Q: The target is Baculoviral IAP repeat-containing protein 5, from Anthophila.

Target sequence: MDLLPEHDSMFWKIGRLKTFEDWPFQSSDNSCNPEKMAAAGFFAVGGKEEPDLVECFICSKQLDGWDPDDDPWDEHVKHHSECFFISLGKPDETSWTVYELFDLFKKYAIKECTRKLNKAIAKAKEESIRLVHEIPHIYKGLRKNSKYQS

Starting nanobody, numbered sequentially along its chain: EVQLVESGGGVVQPGGSLRLSCAASGFSISDKKMYWYRQAAGIERELIAAISRGGRTEYVDSVKGRFTISRDNSENTMYLQMNSLRAEDTGLYYCARLRLREYGSKPDDEDYLSWGQGTLVTVSS

Computed backbone of the complex, before any changes:
């Protein structure tokens, strides 16, 4: 069974490229255009509120504060030269060896599993806090049969 | 290339008002989170207000309700409206933006792009 990530995931350049819809520096004249950002391992995570916030798909480094003349590869090296993706120096995915592919996939898969787990834990903690705060209010609401509101 | 120029400072009596301006060039002010800092004599620069790319504003407690940060994207200019001024508001006021940096860490002075000359606000009776 082949467990490689979906083609539109953040593991692949083409998947990362699709996240730059709200990216401020769209012109091909910009050093930090979406193609070059994706080639350097970045994908956008900030939405409309933080449109220049990016994350690396391997090392999870998050950077913001981009200017049009910033080179994404050079900035990635500067801020985390030990990133496995950066240390390989192979932005062209077709040049990866089988070992390199599986090492990258392993790191990516661990990152994604950890992110999903931490998100679930944070959601459970948030619900626990809200429920404790609501317990006296819920009992008064339950006397009025308000199960959808408590 | 990237430049921030503060203006609008002056001498004002306690209870008075001033509006500071921060004219930006070399980038679009709508693309960056922007900050106002002040520096009183003998004290390190302190953050007083910030405005996000989406327009959310934040203030330190000492200026909440008296100061309003805003921006005009068509003029590429950020403003700080200062009302009910007090003697402790005296200082040199700076606008700033962050350099490209790692997200989530508390910024220090080296993380900000260029501290200009600032604009002096003096509140005296």
């Amino acid at each position: 069974m082949d467990l490689l990530p979906e083609h539109d995931s953040m593991f692949w350049k083409i998947g990362r490229l699709k996240t730059f819809e709200d990216w401020p520096f769209q012109s091909s004249d910009n050093s930090c255009n979406p193609e070059k950002m994706a080639a350097a391992g970045f994908f956008a995570v900030g939405g409309k509120e933080e449109p220049d916030l990016v994350e690396c798909f391997i090392c999870s480094k998050q950077l913001d504060g981009w200017d049009p003349d910033d080179d994404p590869w050079d900035e990635h090296v500067k801020h985390h030269s030990e990133c496995f993706f950066i240390s390989l120096g192979k932005p062209d995915e077709t040049s990866w060896t089988v070992y390199e592919l599986f090492d990258l996939f392993k790191k990516y898969a661990i990152k994604e599993c950890t992110r999903k787990l931490n998100k679930a834990i944070a959601k459970a903690k948030e619900e626990s806090i809200r429920l404790v705060h609501e317990i006296p209010h819920i009992y008064k609401g339950l006397r009025k049969n308000s199960k959808y509101q408590s | 290339e990237v430049q921030l120029v503060e203006s609008g400072g002056g001498v004002v009596q306690p209870g008075g008002s001033l509006r500071l301006s921060c004219a930006a060039s070399g980038f679009s002010i709508s693309d960056k989170k922007m900050y106002w800092y002040r520096q009183a004599a003998g004290i390190e620069r302190e953050l007083i207000a910030a405005i996000s790319r989406g327009g959310r504003t934040e203030y330190v407690d000492s200026v909440k309700g008296r100061f309003t940060i805003s921006r005009d994207n068509s003029e590429n200019t950020m403003y700080l409206q200062m009302n009910s001024l007090r003697a402790e508001d005296t200082g040199l006021y700076y606008c700033a933006r962050l350099r490209l940096r790692e997200y989530g860490s508390k910024p220090d002075d080296e993380d900000y792009l260029s501290w200009g000359q600032g604009t002096l606000v003096t509140v005296s009776s």

A: All structures and binding outcomes here are computed predictions, not measurements.

Q: The first round is R97L, in the binder's CDR3, where the arginine forms a salt bridge with target D67. Is it likely to harm binding?

A: No, it is predicted to be neutral, and the starting design remains the baseline. L97 has no stable target contact and the pose shifts: binder K32 loses a hydrogen bond to the backbone of target W66, and binder E58 approaches the like-charged target E50. The salt bridge appears dispensable here.

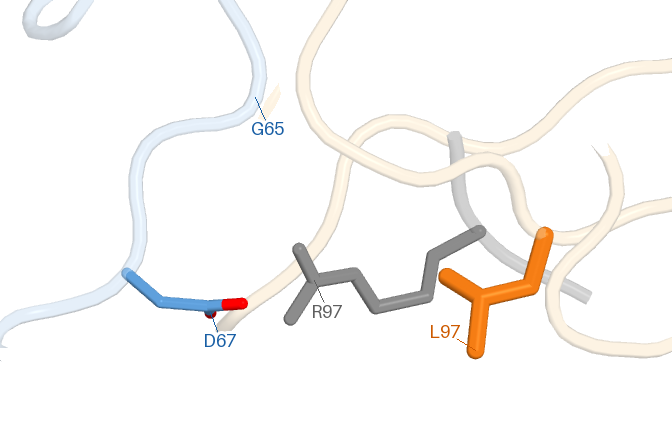
R97L, with the old side chain in gray, the new one in orange and target G65 and D67 in blue. Throughout, dashed lines are the polar contacts of just the one model drawn; some don't hold up in repeat predictions, and the text doesn't count them.

Q: R101N changes a CDR3 residue whose backbone hydrogen-bonds to that of target D64. True or false: it strengthens binding.

A: False; predicted binding gets weaker, and the baseline stays. No reliable pose emerges. Asparagine could make the same backbone bond, so the arginine side chain probably contributes something more.

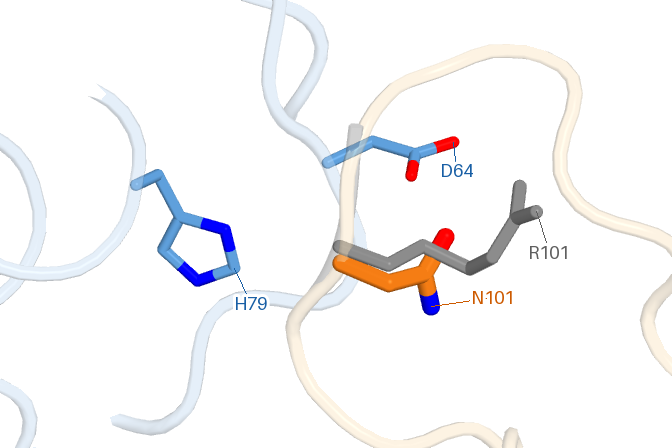
R101N beside target D64 and H79.

Q: In D31N+R97K+R101I, binder D31 in CDR1 has no lasting contact, while the two arginines engage target D67 and D64. Should this combination be avoided?

A: Yes, predicted binding drops, so it is set aside. The binder cannot be placed with confidence. Losing R101 is a plausible cause, given the previous round, but the three effects cannot be separated.

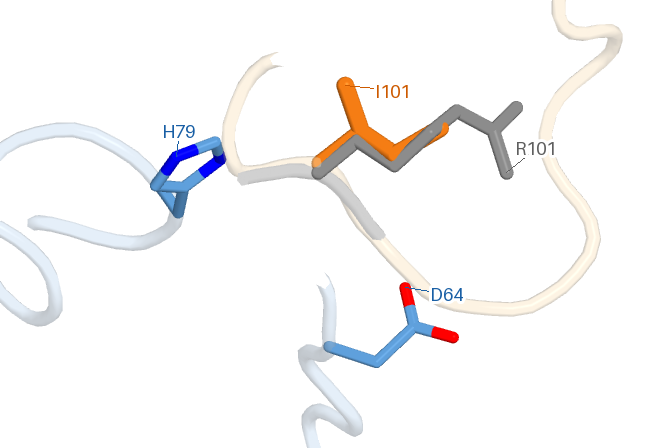
R101I beside target D64 and H79.

Q: E102D shortens a CDR3 side chain that lies against target K61 and forms a salt bridge with it. In what direction, if any, would binding move?

A: Predicted binding stays put, as does the baseline. Aspartate keeps both interactions, and binder R53 adds contact with target P24. Either acid seems able to reach the lysine.

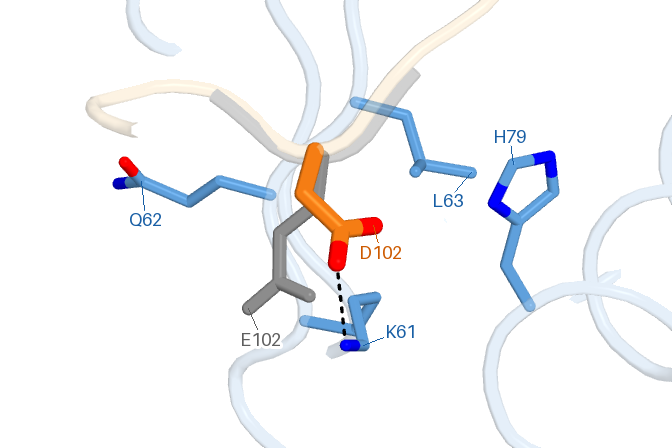
E102D with target K61, Q62, L63 and H79.

Q: R53L replaces a CDR2 arginine that rests on target E50 and P51 and pairs with target D52. Describe the change in predicted affinity.

A: Predicted affinity rises, and R53L joins the baseline. The leucine sits against target P24, P51 and D52. Binder D31 now meets target F25, binder S52 hydrogen-bonds to the backbone of target E49, and binder R56 pairs with target E50, though binder K32 loses its bond to target W66. The nonpolar proline rings probably suit leucine better than a charged group.

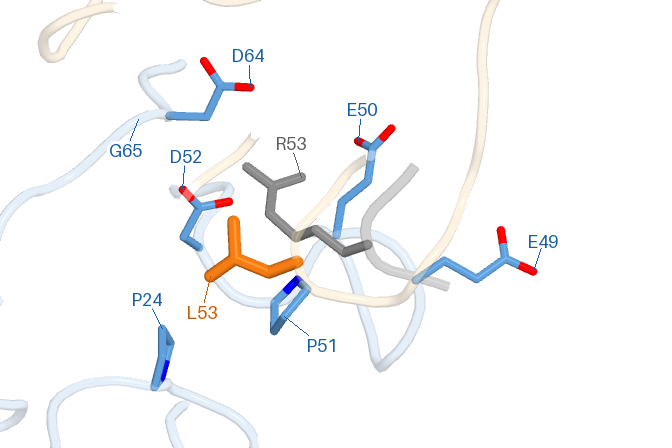
R53L among target P24, E49, E50, P51 and D52.

Q: Take D31G+R97Q+Y103H. Binder D31 touches target F25, and binder R97 pairs with target D67. In CDR3, Y103 lies against target E50, L53 and Q62, with a hydrogen bond to E50 and a backbone bond to Q62. Is this likely to be harmful?

A: Yes, it is predicted to be harmful and is not kept. G31 and Q97 make no stable contacts. H103 retains target L53 and Q62 and hydrogen-bonds to target D64, but leaves E50. The smaller ring may lack reach, although the other losses could matter too.

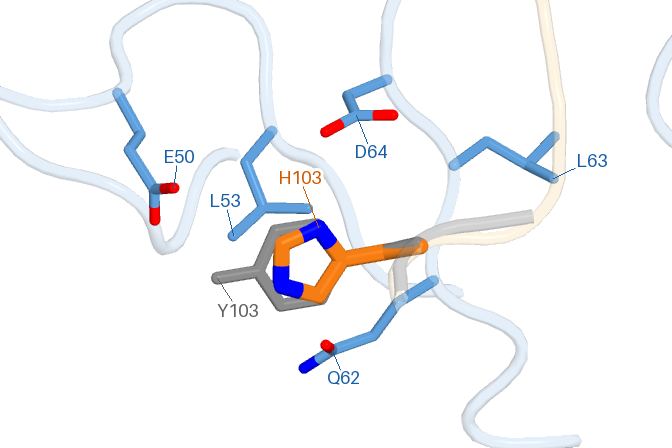
Y103H with target E50, L53, Q62 and D64.

Q: D31L+G54A+R97H alters the binder's partners for target F25 and D67, plus a CDR2 glycine that grazes target K48, E49 and P51. True or false: it strengthens binding.

A: True, predicted binding improves, and all three enter the baseline. L31 rests on target F25, A54 rests on target E49, and H97 has no steady partner. Binder L98 gains contact with target G65, and binder R101 adds packing and a salt bridge with target D64. The contacts recently gained by binder S52, L53 and R56 disappear. Leucine plausibly suits an aromatic neighbor better than aspartate does, but no single substitution can take the credit.

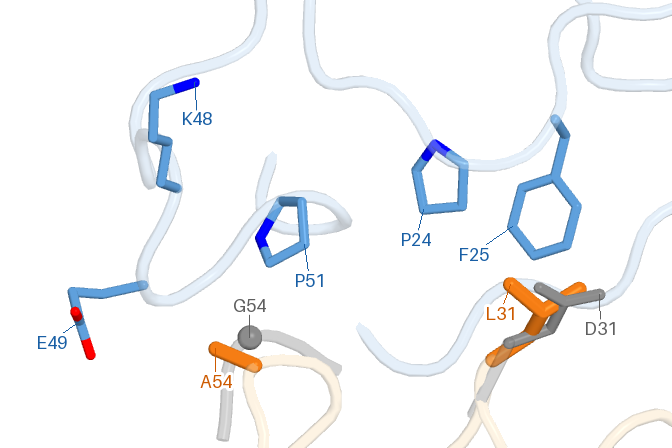
D31L+G54A with target P24, F25, K48, E49 and P51.

Q: Consider R56F+R99K+R101Y. Binder R56 forms a salt bridge with target E49, binder R99 skims target D64 and G65, and binder R101 grips D64. Should it be avoided?

A: Yes, predicted binding drops sharply, and the baseline stands. There is no trustworthy pose to interpret. Removing two positive charges facing an acidic surface is a reasonable suspect.

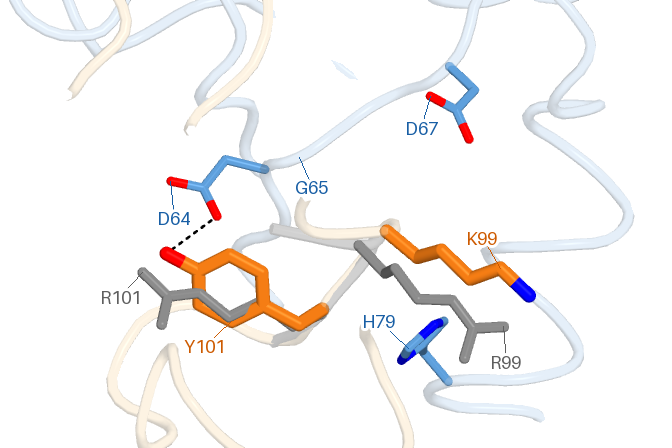
R99K+R101Y near target D64, G65, D67 and H79.

Q: R101N comes up again, now that the arginine holds target D64 through packing and a salt bridge as well as its backbone. Which way, if any, would binding move?

A: Downward, in the prediction, so R101 stays. Asparagine keeps only the backbone bond. Binder A54, L98 and Y103 lose packing, while binder L53 and R56 gain some. A long, positive side chain probably suits target D64 better than a short, neutral one.

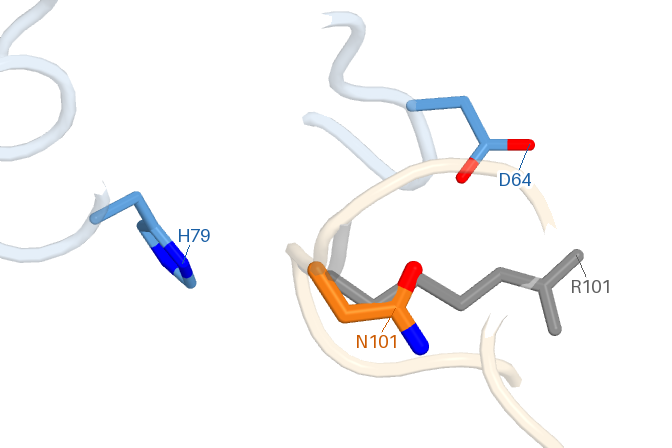
R101N with target D64 and H79.

Q: H97R+K106P+P107L changes three CDR3 residues, none in steady contact with the target. What happens to predicted affinity?

A: It rises, and this becomes the baseline. R97 recovers its salt bridge with target D67, while binder R56 loses its own with target E49. P106 and L107 make no lasting contacts. The restored bridge may help, but removing it was neutral earlier, so the relocated proline could also matter by shaping the loop.

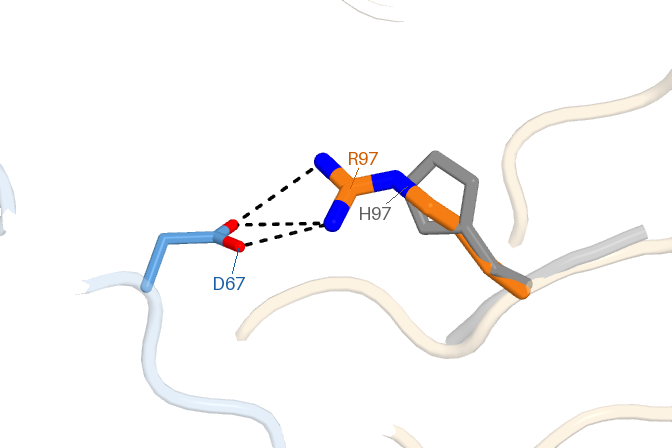
H97R beside target D67.

Q: L100F enlarges a CDR3 leucine that nestles against target G65, W66 and E75 and shares a backbone hydrogen bond with G65. Is it likely to harm binding?

A: Yes, the predicted harm is large, and leucine stays. F100 contacts target L63, W66, E75 and H79 but loses the backbone bond, and binder R101 and Y103 stop packing against target D64. The rigid ring probably fits this site poorly and disturbs the adjoining loop.

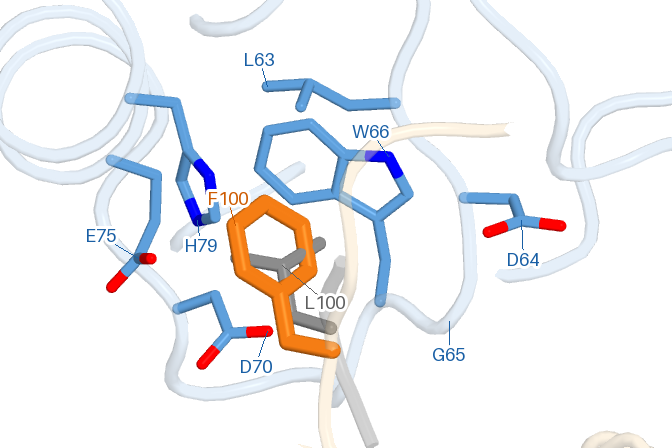
L100F among target L63, G65, W66, E75 and H79.

Q: In R97I+L98K+Y103A, binder R97 pairs with target D67, binder L98 touches target G65, and binder Y103 spans target E50, L53, Q62 and D64. True or false: it strengthens binding.

A: False; predicted binding gets much weaker, and nothing carries forward. No dependable pose is found. Alanine cannot cover the surface that tyrosine does, which may contribute, but the other substitutions could share the blame.

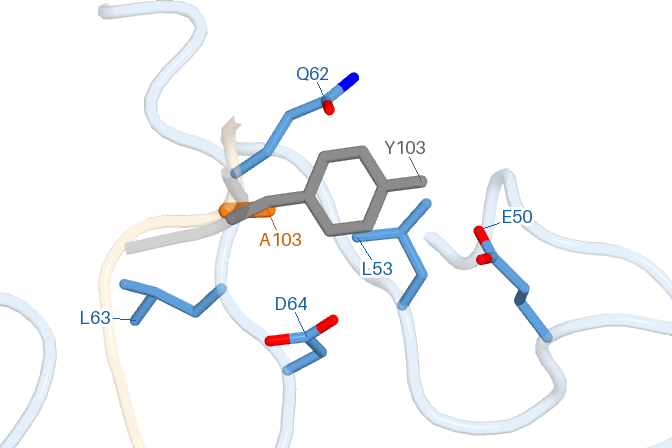
Y103A with target E50, L53, Q62 and D64.

Q: S52R+L53F+Y103K replaces that same tyrosine, along with binder S52, which brushes target E49, and binder L53, which rests on target P51 and D52. Should it be avoided?

A: Yes, modelled binding drops, so the baseline is unchanged. R52 still only brushes target E49, and F53 adds target P24. K103 forms a salt bridge with target E50 and keeps target L53 and Q62, but no longer packs against E50 or D64. Target E49 regains binder R56 and loses binder A54. Added charge may not make up for the aromatic ring, though that change is not isolated.

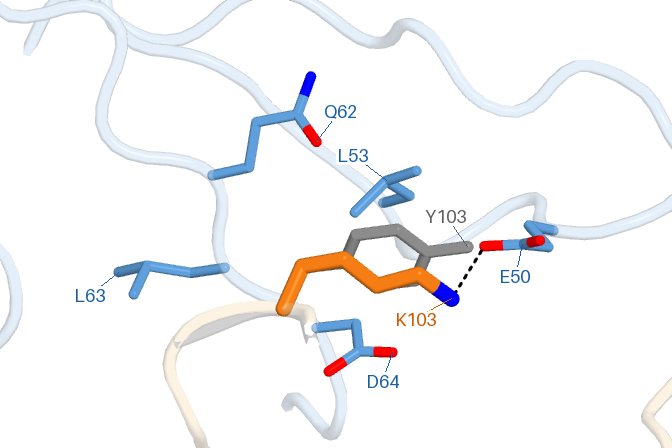
Y103K with target E50, L53, Q62 and D64.

Q: For L31F+K32Y+L98S, binder L31 touches target F25 and binder L98 touches target G65. In CDR1, K32 pairs with target D67 and hydrogen-bonds to the backbones of target G65 and W66. In what direction, if any, would binding move?

A: Steeply downward, by prediction, so the set is dropped. F31 contacts target P24 and F25, and S98 scarcely reaches target G65. Y32 touches and hydrogen-bonds to target D67, without the salt bridge or backbone bonds. Binder R101 and Y103 also lose packing against target D64. Losing lysine's network is a plausible cause, among several.

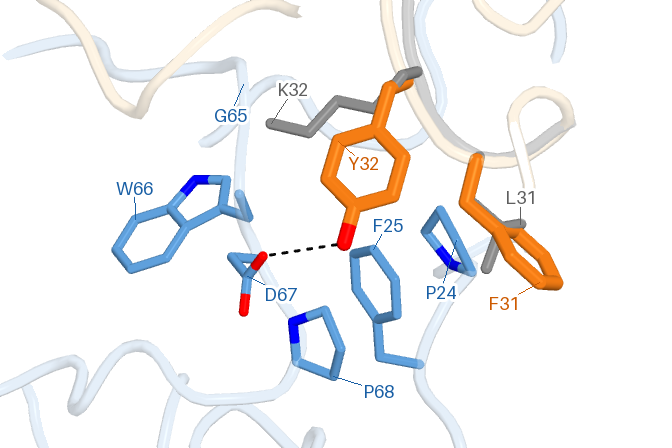
L31F+K32Y with target P24, F25, G65, W66 and D67.

Q: L31Y+L53R+L100V replaces the binder leucines facing target F25, the P51 and D52 pair, and the site around W66. Describe the change in predicted affinity.

A: It falls a long way, and the leucines stay. Y31 moves to target P24, and R53 touches only target P51. V100 keeps the backbone bond to target G65 and contacts target L63, W66, D70, E75 and H79. However, binder L98 leaves G65, and binder R101 loses its packing and salt bridge with target D64. Reversing the favorable R53L probably contributes; valine's share is unclear.

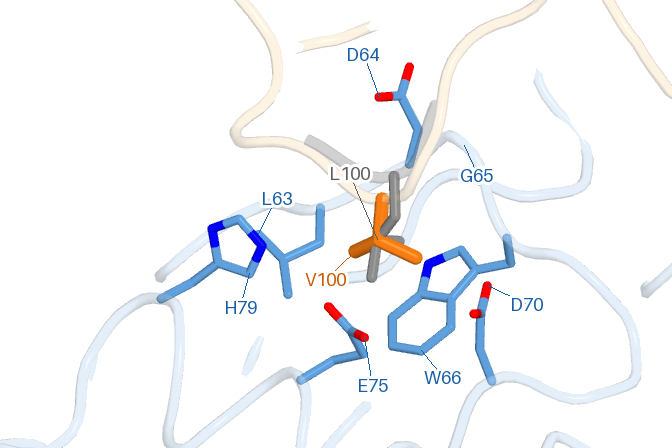
L100V among target L63, G65, W66, D70, E75 and H79.

Q: In S28T+L53I+L113G, binder L53 lies against target P51 and D52, while binder S28 and L113 have no stable contacts. Is it likely to be harmful?

A: No, it is predicted to be neutral, and the baseline holds. I53 keeps both contacts, suggesting that a similar aliphatic side chain serves, and T28 and G113 find no steady partners. Binder R56 regains its bridge to target E49, while binder R101 loses its bridge and packing with target D64, so those contacts alone may not explain R101's value.

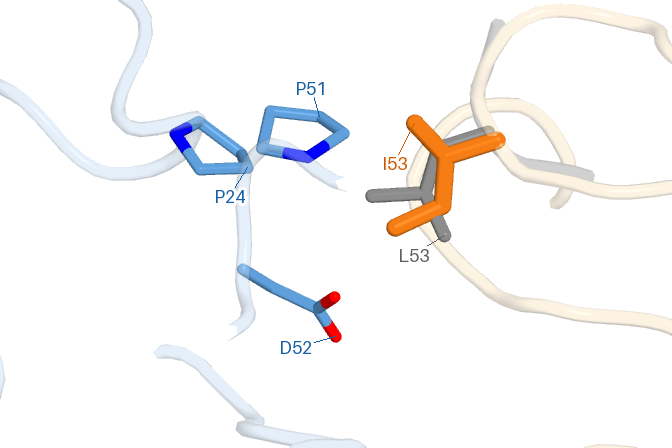
L53I beside target P24, P51 and D52.

Q: Which design is best overall?

A: The one from round ten, carrying D31L+R53L+G54A+K106P+P107L, with position 97 back to arginine. It is predicted to bind far better than the start, and its interface is modelled with confidence.

Its sequence: EVQLVESGGGVVQPGGSLRLSCAASGFSISLKKMYWYRQAAGIERELIAAISLAGRTEYVDSVKGRFTISRDNSENTMYLQMNSLRAEDTGLYYCARLRLREYGSPLDDEDYLSWGQGTLVTVSS

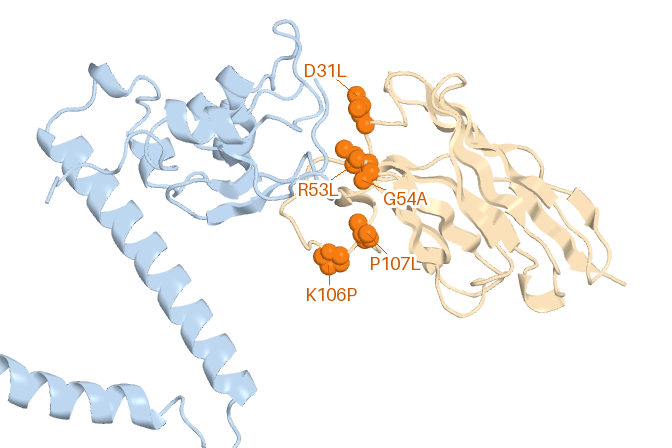
The final complex, with the target in pale blue, the binder in pale orange and the side chains that differ from the start as orange spheres.

Q: What does this target want from a binder?

A: The predictions favor a CDR3 whose backbone pairs with target G65, D64 and Q62, through binder L100, R101 and Y103. Single substitutions support leucine at 100, arginine at 101, and either acid at 102 opposite target K61. Tyrosine at 103, leucine at 98 and lysine at 32 also look preferable, though they change only in combinations. Binder K32 and R97 both meet target D67 with positive charge, but R97 appears more replaceable.

Although the site is acidic, the predictions favor nonpolar side chains at its other patch: leucine or isoleucine at binder 53 against target P51 and, less certainly, leucine at 31 against target F25 and alanine at 54. Binder P106 and L107 accompany a predicted gain without steady contacts of their own.

The predictions argue against phenylalanine at binder 100, arginine at 53 and replacing R101, and they give reason for caution about removing K32 or the Y103 ring.